# Nanobody variants against a SiaC family protein

The target is a SiaC family regulatory phosphoprotein domain-containing protein from Cytophagales.

Target sequence: MKNIFLEETDDGPQLNFNFNDGVFEVKGTSMPEHPDEYYREVLTHLQIYVDDPTASKTTMVFKFLYFNTGTNPIIMRLLETLEKLMDKSHKVEVQWVYEHDDMDMKEVGEYFNALTQLDIKLFPIESID

Starting nanobody, numbered sequentially along the chain: QVKLQESGGGLVQPGESLTLSCAVSVRDILSYALGWYRQAPGKQREMVASIFSRGYAFYLDSVKGRFTVSRDNTKNTVKLQMNSLKPEDTAIYYCNAIETGKRNSPHYWGQGTQVTVSS

All structures and changes in binding described here are computed predictions, not measurements.

## Variant 1

Q: In the binder's CDR2, Tyr59 hydrogen-bonds through its backbone to target Thr69. Does Tyr59→Thr send predicted binding up, down, or leave it flat?

A: Up, so this variant becomes the parent, the design on which further changes are made. Thr59 keeps the bond, and binder Arg54 gains a salt bridge with target Asp104. Threonine favors extended backbones and may steady this stretch, though its own contacts do not explain the gain.

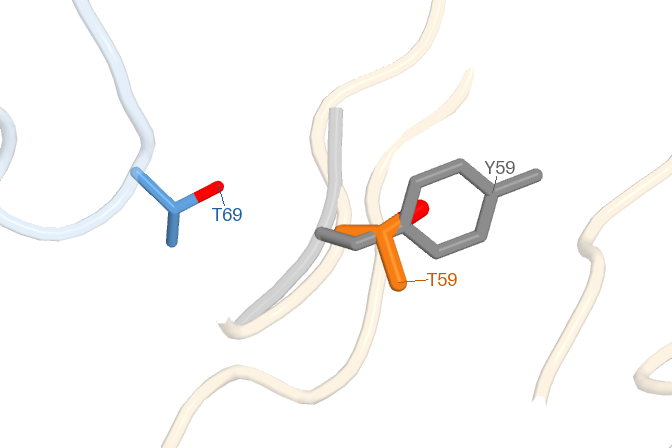
Tyr59→Thr beside target Thr69, with the old side chain gray, the new one orange and target residues blue. Only one of the repeated predictions is pictured each time, with dashes for its possible hydrogen bonds; some don't hold up in repeat predictions, and the text doesn't count them.

## Variant 2

Q: Ser53 in CDR2 hydrogen-bonds to target Glu107, and Ile98 in CDR3 rests against target Tyr111, Ala114 and Leu115. What happens to predicted affinity with Ser53→Gly/Ile98→Val?

A: It falls sharply, and no reliable binding pose emerges. Glycine removes a hydroxyl and valine shortens a hydrophobic side chain, so either could be responsible.

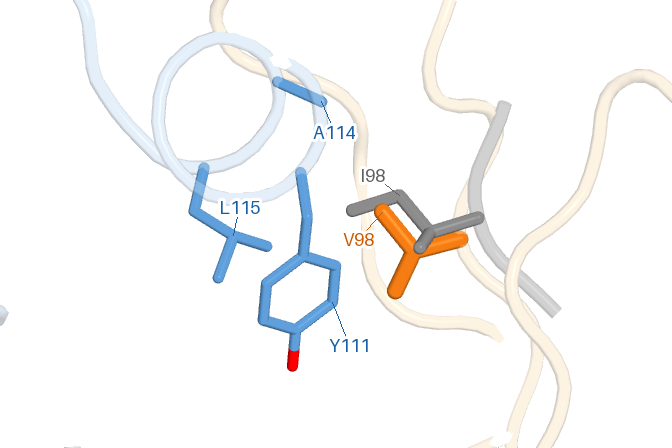
Ile98→Val with target Tyr111, Ala114 and Leu115.

## Variant 3

Q: Phe58 in CDR2 lies against target Phe67 and Val108. Would Phe58→Asn be expected to bind more weakly than the parent, or more strongly?

A: Much more weakly, most likely. Asn58 touches target Thr69 instead. Although binder Asp61 gains a hydrogen bond to target Asn68, a small polar amide is probably a poor substitute for the ring on this hydrophobic patch.

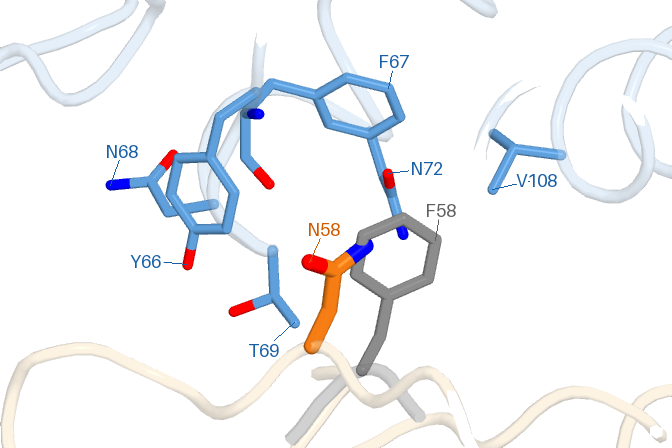
Phe58→Asn among target Tyr66, Phe67, Asn68, Thr69, Asn72 and Val108.

## Variant 4

Q: Phe52 in CDR2 sits on a target helix, against Glu107, Val108 and Tyr111. Would the predictions prefer Phe52→Tyr over the parent?

A: No, the parent is predicted to bind far better. The variant cannot be placed on the target with confidence. The added hydroxyl may be hard to accommodate among the parent's surrounding side chains.

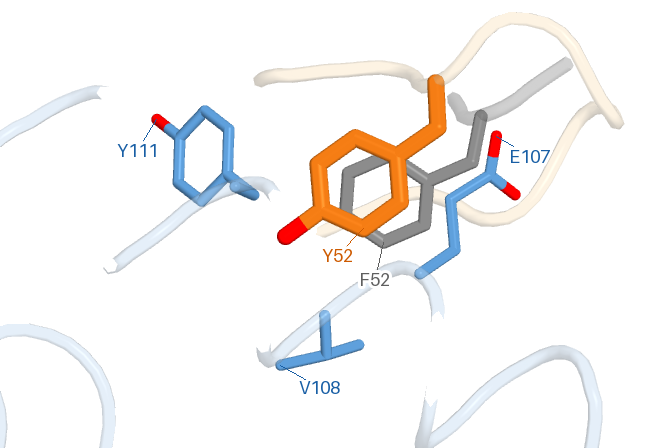
Phe52→Tyr with target Glu107, Val108 and Tyr111.

## Variant 5

Q: Ala33 in CDR1 touches target Tyr111, Phe52 meets target Glu107, Val108 and Tyr111, and Tyr56 in CDR2 meets target Asp104 and Val108. Is predicted binding up, down or flat with Ala33→Pro/Phe52→Tyr/Tyr56→Phe?

A: Up, by a large margin, and this is the new parent. All three positions keep their partners, and Phe56 also reaches target Tyr66. Proline may stiffen CDR1, while phenylalanine may suit the aromatic neighbor. No single change can take the credit, but Tyr52 fared badly alone, so its effect appears to depend on its surroundings.

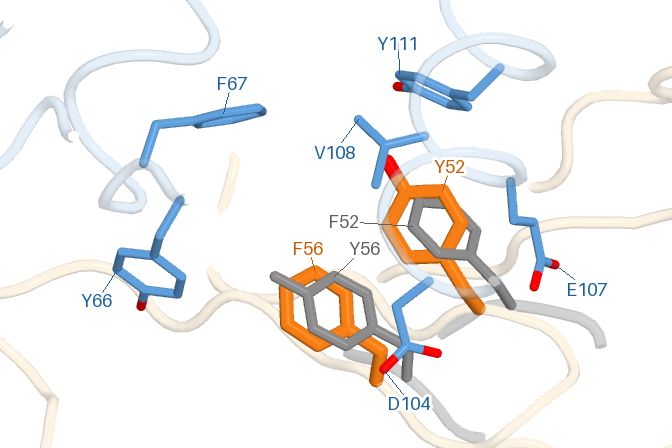
Phe52→Tyr and Tyr56→Phe with target Tyr66, Phe67, Asp104, Glu107, Val108 and Tyr111.

## Variant 6

Q: Tyr52 contacts target Glu107, Val108 and Tyr111, while Arg103 in CDR3 forms a salt bridge with target Asp119. How does modelled affinity respond to Tyr52→Phe/Arg103→Glu?

A: It drops steeply, leaving the pose uncertain. Glutamate would put a negative charge near the target's aspartate, which plausibly repels it, but the lost tyrosine hydroxyl may also matter.

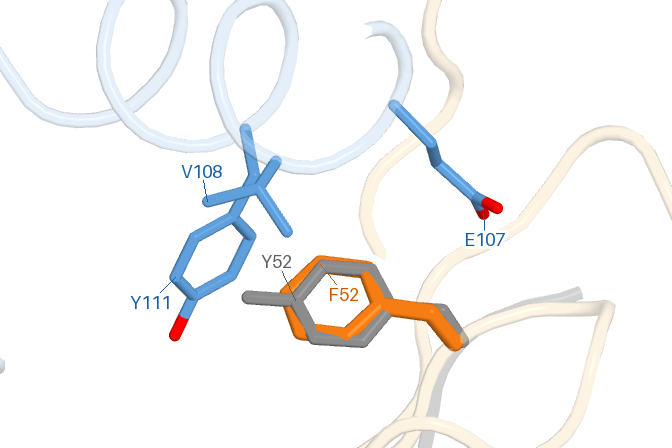
Tyr52→Phe with target Glu107, Val108 and Tyr111.

## Variant 7

Q: Pro33 and Tyr52 both press on target Tyr111, and Tyr52 also covers target Glu107 and Val108. Is Pro33→His/Tyr52→Asn predicted to be weaker or stronger than the parent?

A: Far weaker, most likely, with no convincing complex. Histidine adds polar bulk and asparagine gives up a broad ring, and either could spoil the fit against the helix.

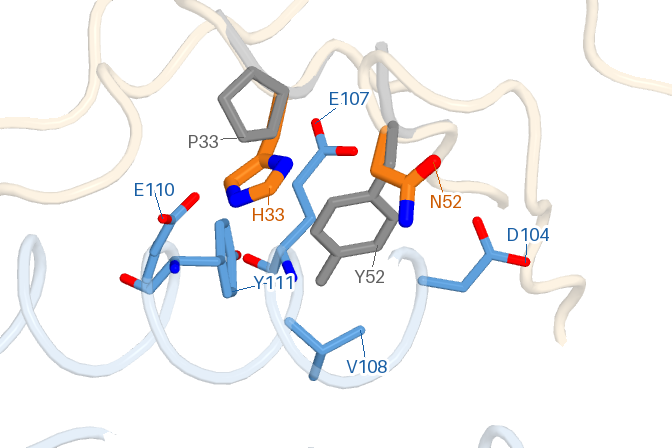
Pro33→His/Tyr52→Asn laid onto the parent's pose, with target Asp104, Glu107, Val108, Glu110 and Tyr111.

## Variant 8

Q: Thr59 makes a backbone hydrogen bond to target Thr69. Would Thr59→Tyr be preferred over the parent for engaging the target?

A: No, the parent is expected to bind much better, and the variant finds no dependable pose. This agrees with variant 1. Either residue can supply a backbone bond, so threonine's advantage may lie in local shape.

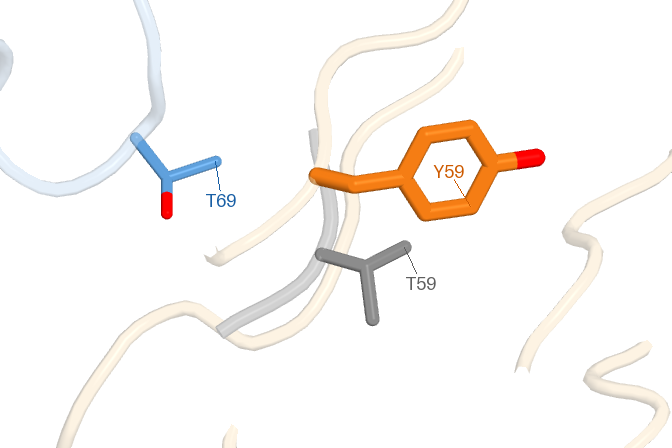
Thr59→Tyr beside target Thr69.

## Variant 9

Q: Phe58 now touches target Phe67, Asn68, Thr69 and Asn72. In CDR3, Asn104 shares backbone hydrogen bonds with target Ala114 and Thr116 and brushes target Gln117. Up, down or flat: what is predicted for binding with Phe58→Leu/Asn104→Leu?

A: Up, and both changes enter the parent. Leu58 settles against target Tyr66 and Phe67. Leu104 keeps the bond to Ala114 and leans on Thr116 and Gln117.

Binder Met47 and Thr59 also form new backbone bonds with target Thr69, the latter replacing its earlier one. A smaller hydrophobic residue at 58 may let that region sit closer, although the two changes cannot be credited separately.

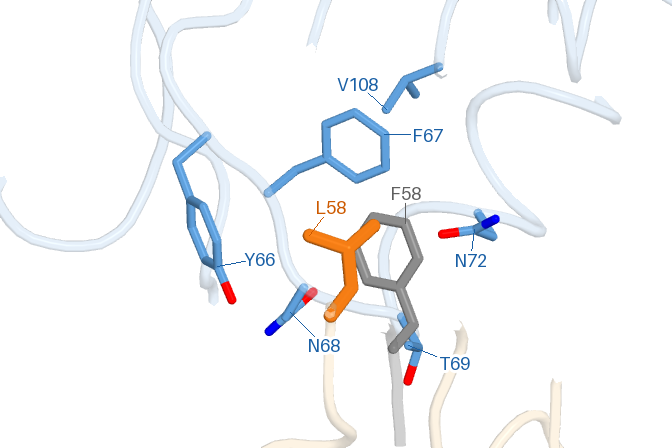
Phe58→Leu among target Tyr66, Phe67, Asn68, Thr69, Asn72 and Val108.

## Variant 10

Q: Pro33 rests on the side of target Tyr111. What happens to computed affinity when Pro33→Gly is introduced?

A: It falls a long way, and the binding mode is unresolved. Glycine removes both the nonpolar ring and its restraint on the backbone, so lost packing and a looser CDR1 are both plausible causes.

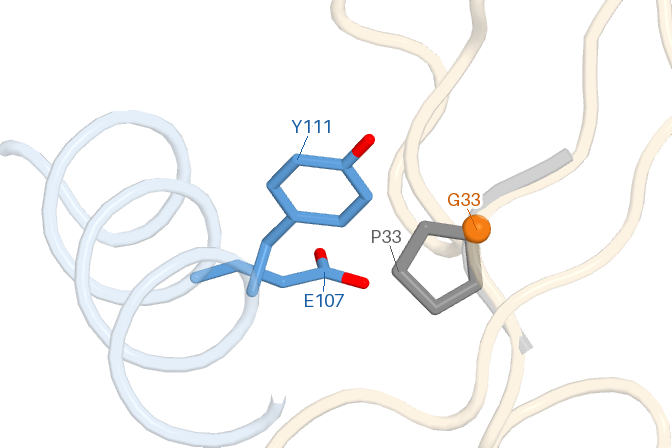
Pro33→Gly laid onto the parent's pose, with target Glu107 and Tyr111.

## Variant 11

Q: Tyr52 lies on target Glu107, Val108 and Tyr111. In CDR3, Gly101 has no consistent partner, and His107 only grazes target Tyr111 and Leu115. Should Tyr52→Phe/Gly101→Lys/His107→Asn bind more weakly or more strongly in the models?

A: Much more weakly, most likely. Phe52 keeps the same partners, Lys101 finds no steady one, and Asn107 just skims target Leu115. Binder Met47 loses its bond to target Thr69, and Leu58 leaves target Tyr66. The binder may have shifted, but the local contacts do not reveal which change is responsible.

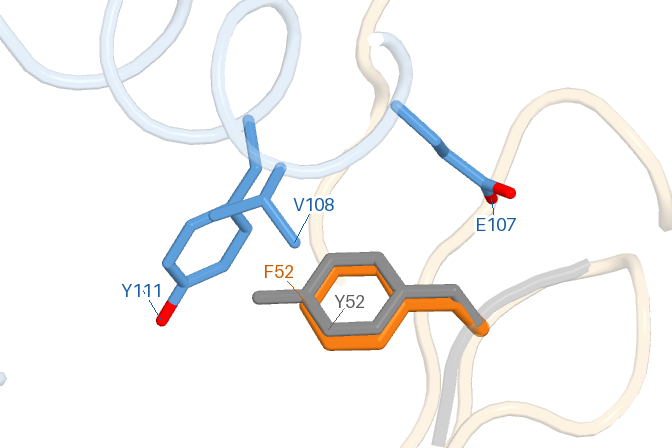
Tyr52→Phe against target Glu107, Val108 and Tyr111.

## Variant 12

Q: Ser50 in CDR2 lightly touches target Thr69, and Ser105 in CDR3 bonds backbone to backbone with target Ala114. Would the models favor Ser50→Arg/Ser105→Gly over the parent?

A: No, the parent is predicted to bind far better, and the variant's placement is unreliable. Arginine may crowd the space near Thr69, or glycine may loosen the bonded stretch of CDR3.

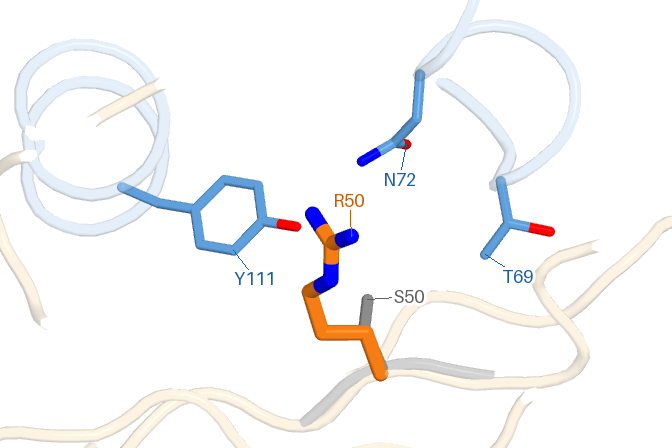
Ser50→Arg laid onto the parent's pose, with target Thr69, Asn72 and Tyr111.

## Variant 13

Q: Pro33 meets target Tyr111, Leu58 meets target Tyr66 and Phe67, and Thr59 pairs with the backbone of target Thr69. Does Pro33→Met/Leu58→Ser/Thr59→Asn move predicted binding up, down or not at all?

A: Far down, with no trustworthy pose. A polar residue at 58 recalls variant 3, but losing proline's rigidity or threonine's branching could contribute as well.

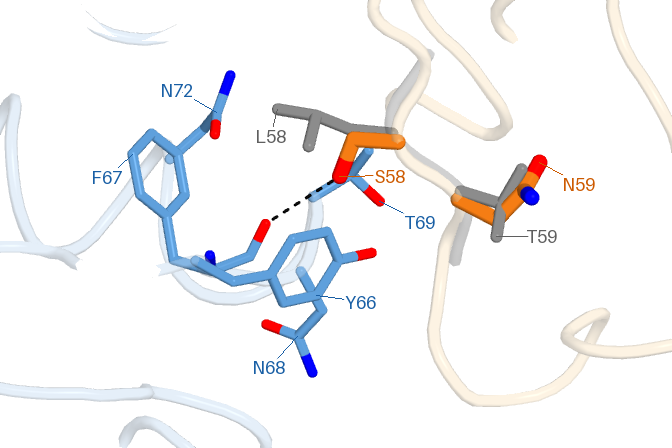
Leu58→Ser and Thr59→Asn with target Tyr66, Phe67, Asn68, Thr69 and Asn72.

## Variant 14

Q: Ser53 hydrogen-bonds to target Glu107 through both backbone and side chain. Phe56 touches target Tyr66, Asp104 and Val108, and Ile98 touches target Tyr111 and Leu115. What becomes of predicted affinity with Ser53→Ala/Phe56→Trp/Ile98→Val?

A: It falls heavily. Trp56 and Val98 keep their partners, but Ala53 retains only the backbone bond. Binder Met47, Thr59 and Leu60 all lose their bonds to target Thr69. The missing hydroxyl may be costly, or the resized side chains may tilt the binder.

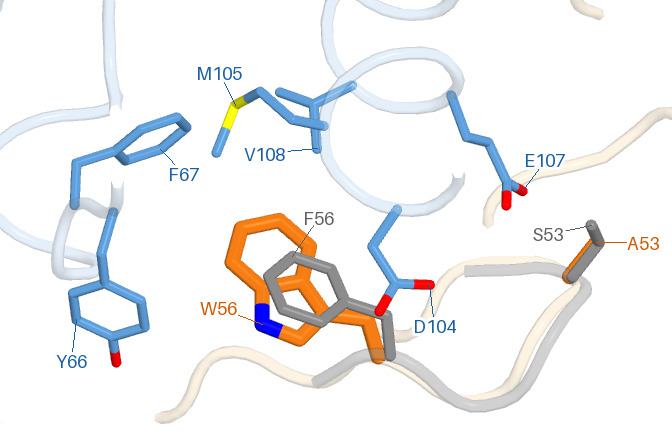
Ser53→Ala and Phe56→Trp with target Tyr66, Phe67, Asp104, Met105, Glu107 and Val108.

## Variant 15

Q: Tyr52 covers target Glu107, Val108 and Tyr111. Leu104 bonds to the backbone of target Ala114 and lies along target Thr116 and Gln117. Is Tyr52→Phe/Leu104→Asn expected to bind more weakly or more strongly than the parent?

A: Far more weakly, most likely. Phe52 keeps its neighbors, and Asn104 regains a backbone bond to Thr116 but gives up leucine's packing. As in variant 11, binder Met47 loses its bond to target Thr69 and Leu58 leaves target Tyr66. Both variants carry Phe52, which casts suspicion on it without isolating it.

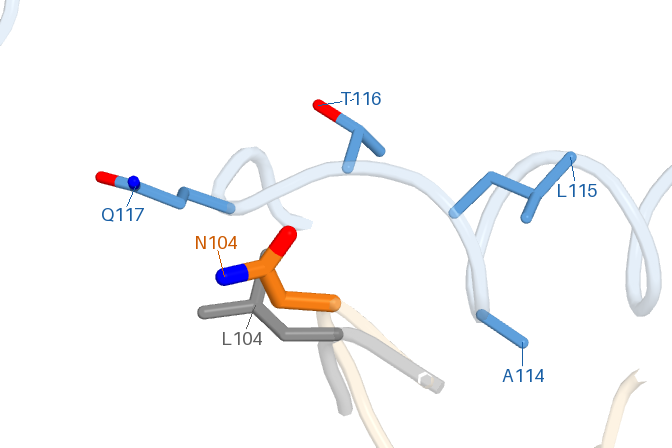
Leu104→Asn with target Ala114, Leu115, Thr116 and Gln117.

## Variant 16

Q: Ser105 forms a main-chain hydrogen bond with target Ala114, near the end of a helix. Would Ser105→Leu be preferred over the parent in the predictions?

A: No, the parent is expected to bind much better, and no clear docking arrangement appears. Leucine could in principle make the same bond, so its bulk or the loss of serine's hydroxyl probably disturbs the loop's approach.

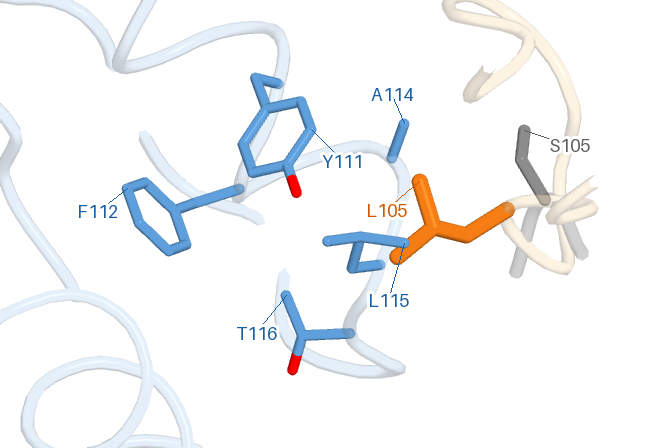
Ser105→Leu laid onto the parent's pose, with target Tyr111, Phe112, Ala114, Leu115 and Thr116.

## Variant 17

Q: Tyr52 contacts target Glu107, Val108 and Tyr111, Ile98 contacts target Tyr111 and Leu115, and Ser105 bonds to target Ala114. Is modelled binding up, down or flat for Tyr52→Phe/Ile98→Phe/Ser105→Gly?

A: Well down. Phe52 additionally reaches target Asp104, Phe98 trades Leu115 for target Glu110 and Ala114, and Gly105 loses the backbone bond. Binder Met47 also lets go of target Thr69 and Asn72. The new ring contacts apparently fail to make up for these losses, though the blame cannot be divided.

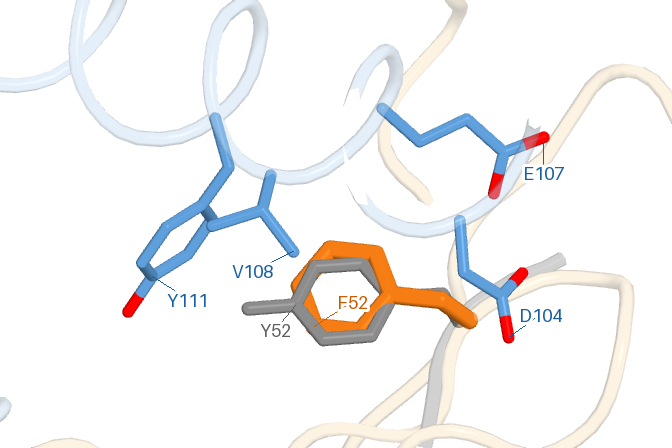
Tyr52→Phe with target Asp104, Glu107, Val108 and Tyr111.

## Variant 18

Q: Ser53 holds target Glu107 with its backbone and its hydroxyl. What happens to predicted affinity with Ser53→Gly alone?

A: It falls sharply, and the pose becomes uncertain. Glycine cannot offer a hydroxyl to the carboxylate and may also loosen CDR2. This fits variants 2 and 14, which likewise remove the serine.

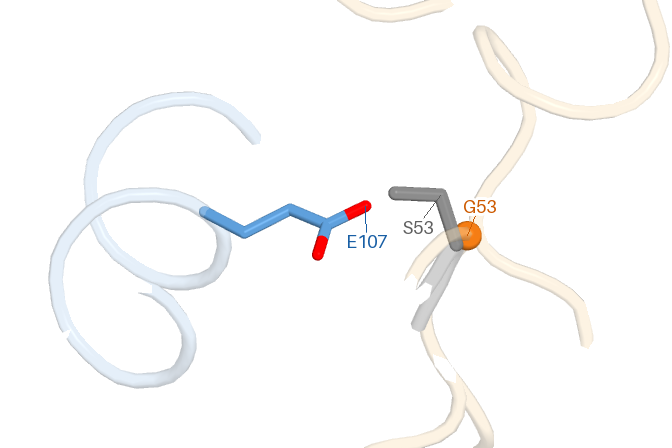
Ser53→Gly beside target Glu107.

## What this target wants from a binder

The best design overall is variant 9, carrying Ala33→Pro/Phe52→Tyr/Tyr56→Phe/Phe58→Leu/Tyr59→Thr/Asn104→Leu. It is predicted to bind far better than the starting nanobody, with a confidently modelled interface.

Final sequence: QVKLQESGGGLVQPGESLTLSCAVSVRDILSYPLGWYRQAPGKQREMVASIYSRGFALTLDSVKGRFTVSRDNTKNTVKLQMNSLKPEDTAIYYCNAIETGKRLSPHYWGQGTQVTVSS

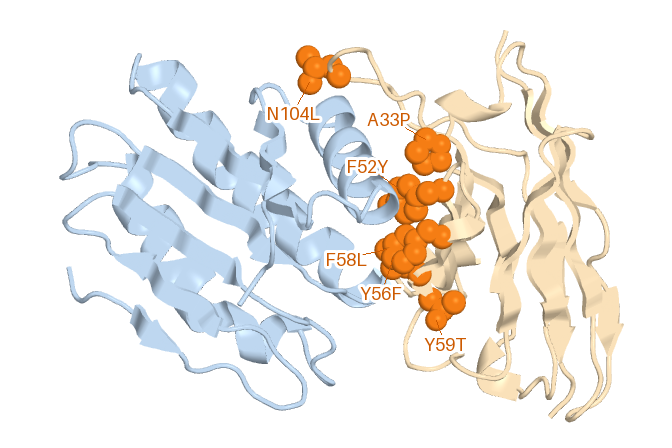
The whole final complex, with the target pale blue, the binder pale orange and side chains that differ from the start as orange spheres.

The predictions favor close packing on the target helix bearing Val108, Tyr111 and Leu115, supplied by binder Pro33, Tyr52 and Ile98. Tyr52 is favored only in combination, having arrived with Pro33 and Phe56. Along the helix's acidic residues, the favored arrangement has binder Ser53 hydrogen-bonding to target Glu107 and binder Arg54 forming a salt bridge with target Asp104.

On one flank, the models favor hydrophobic binder residues, Phe56 by target Tyr66 and Leu58 by target Tyr66 and Phe67. Compact Thr59 joins framework Met47 and Leu60 in backbone bonds to target Thr69. On the other flank, binder Leu104 and small, polar Ser105 pair with the backbone of target Ala114, while binder Arg103 bonds to that of target Gln117.

The clearest things to avoid in the binder, according to the predictions, are glycine at 33 or 53, asparagine at 58, tyrosine at 59 and leucine at 105. Acid at 103, arginine at 50 and resizing Ile98 are also suspect, though each was tried only alongside other changes.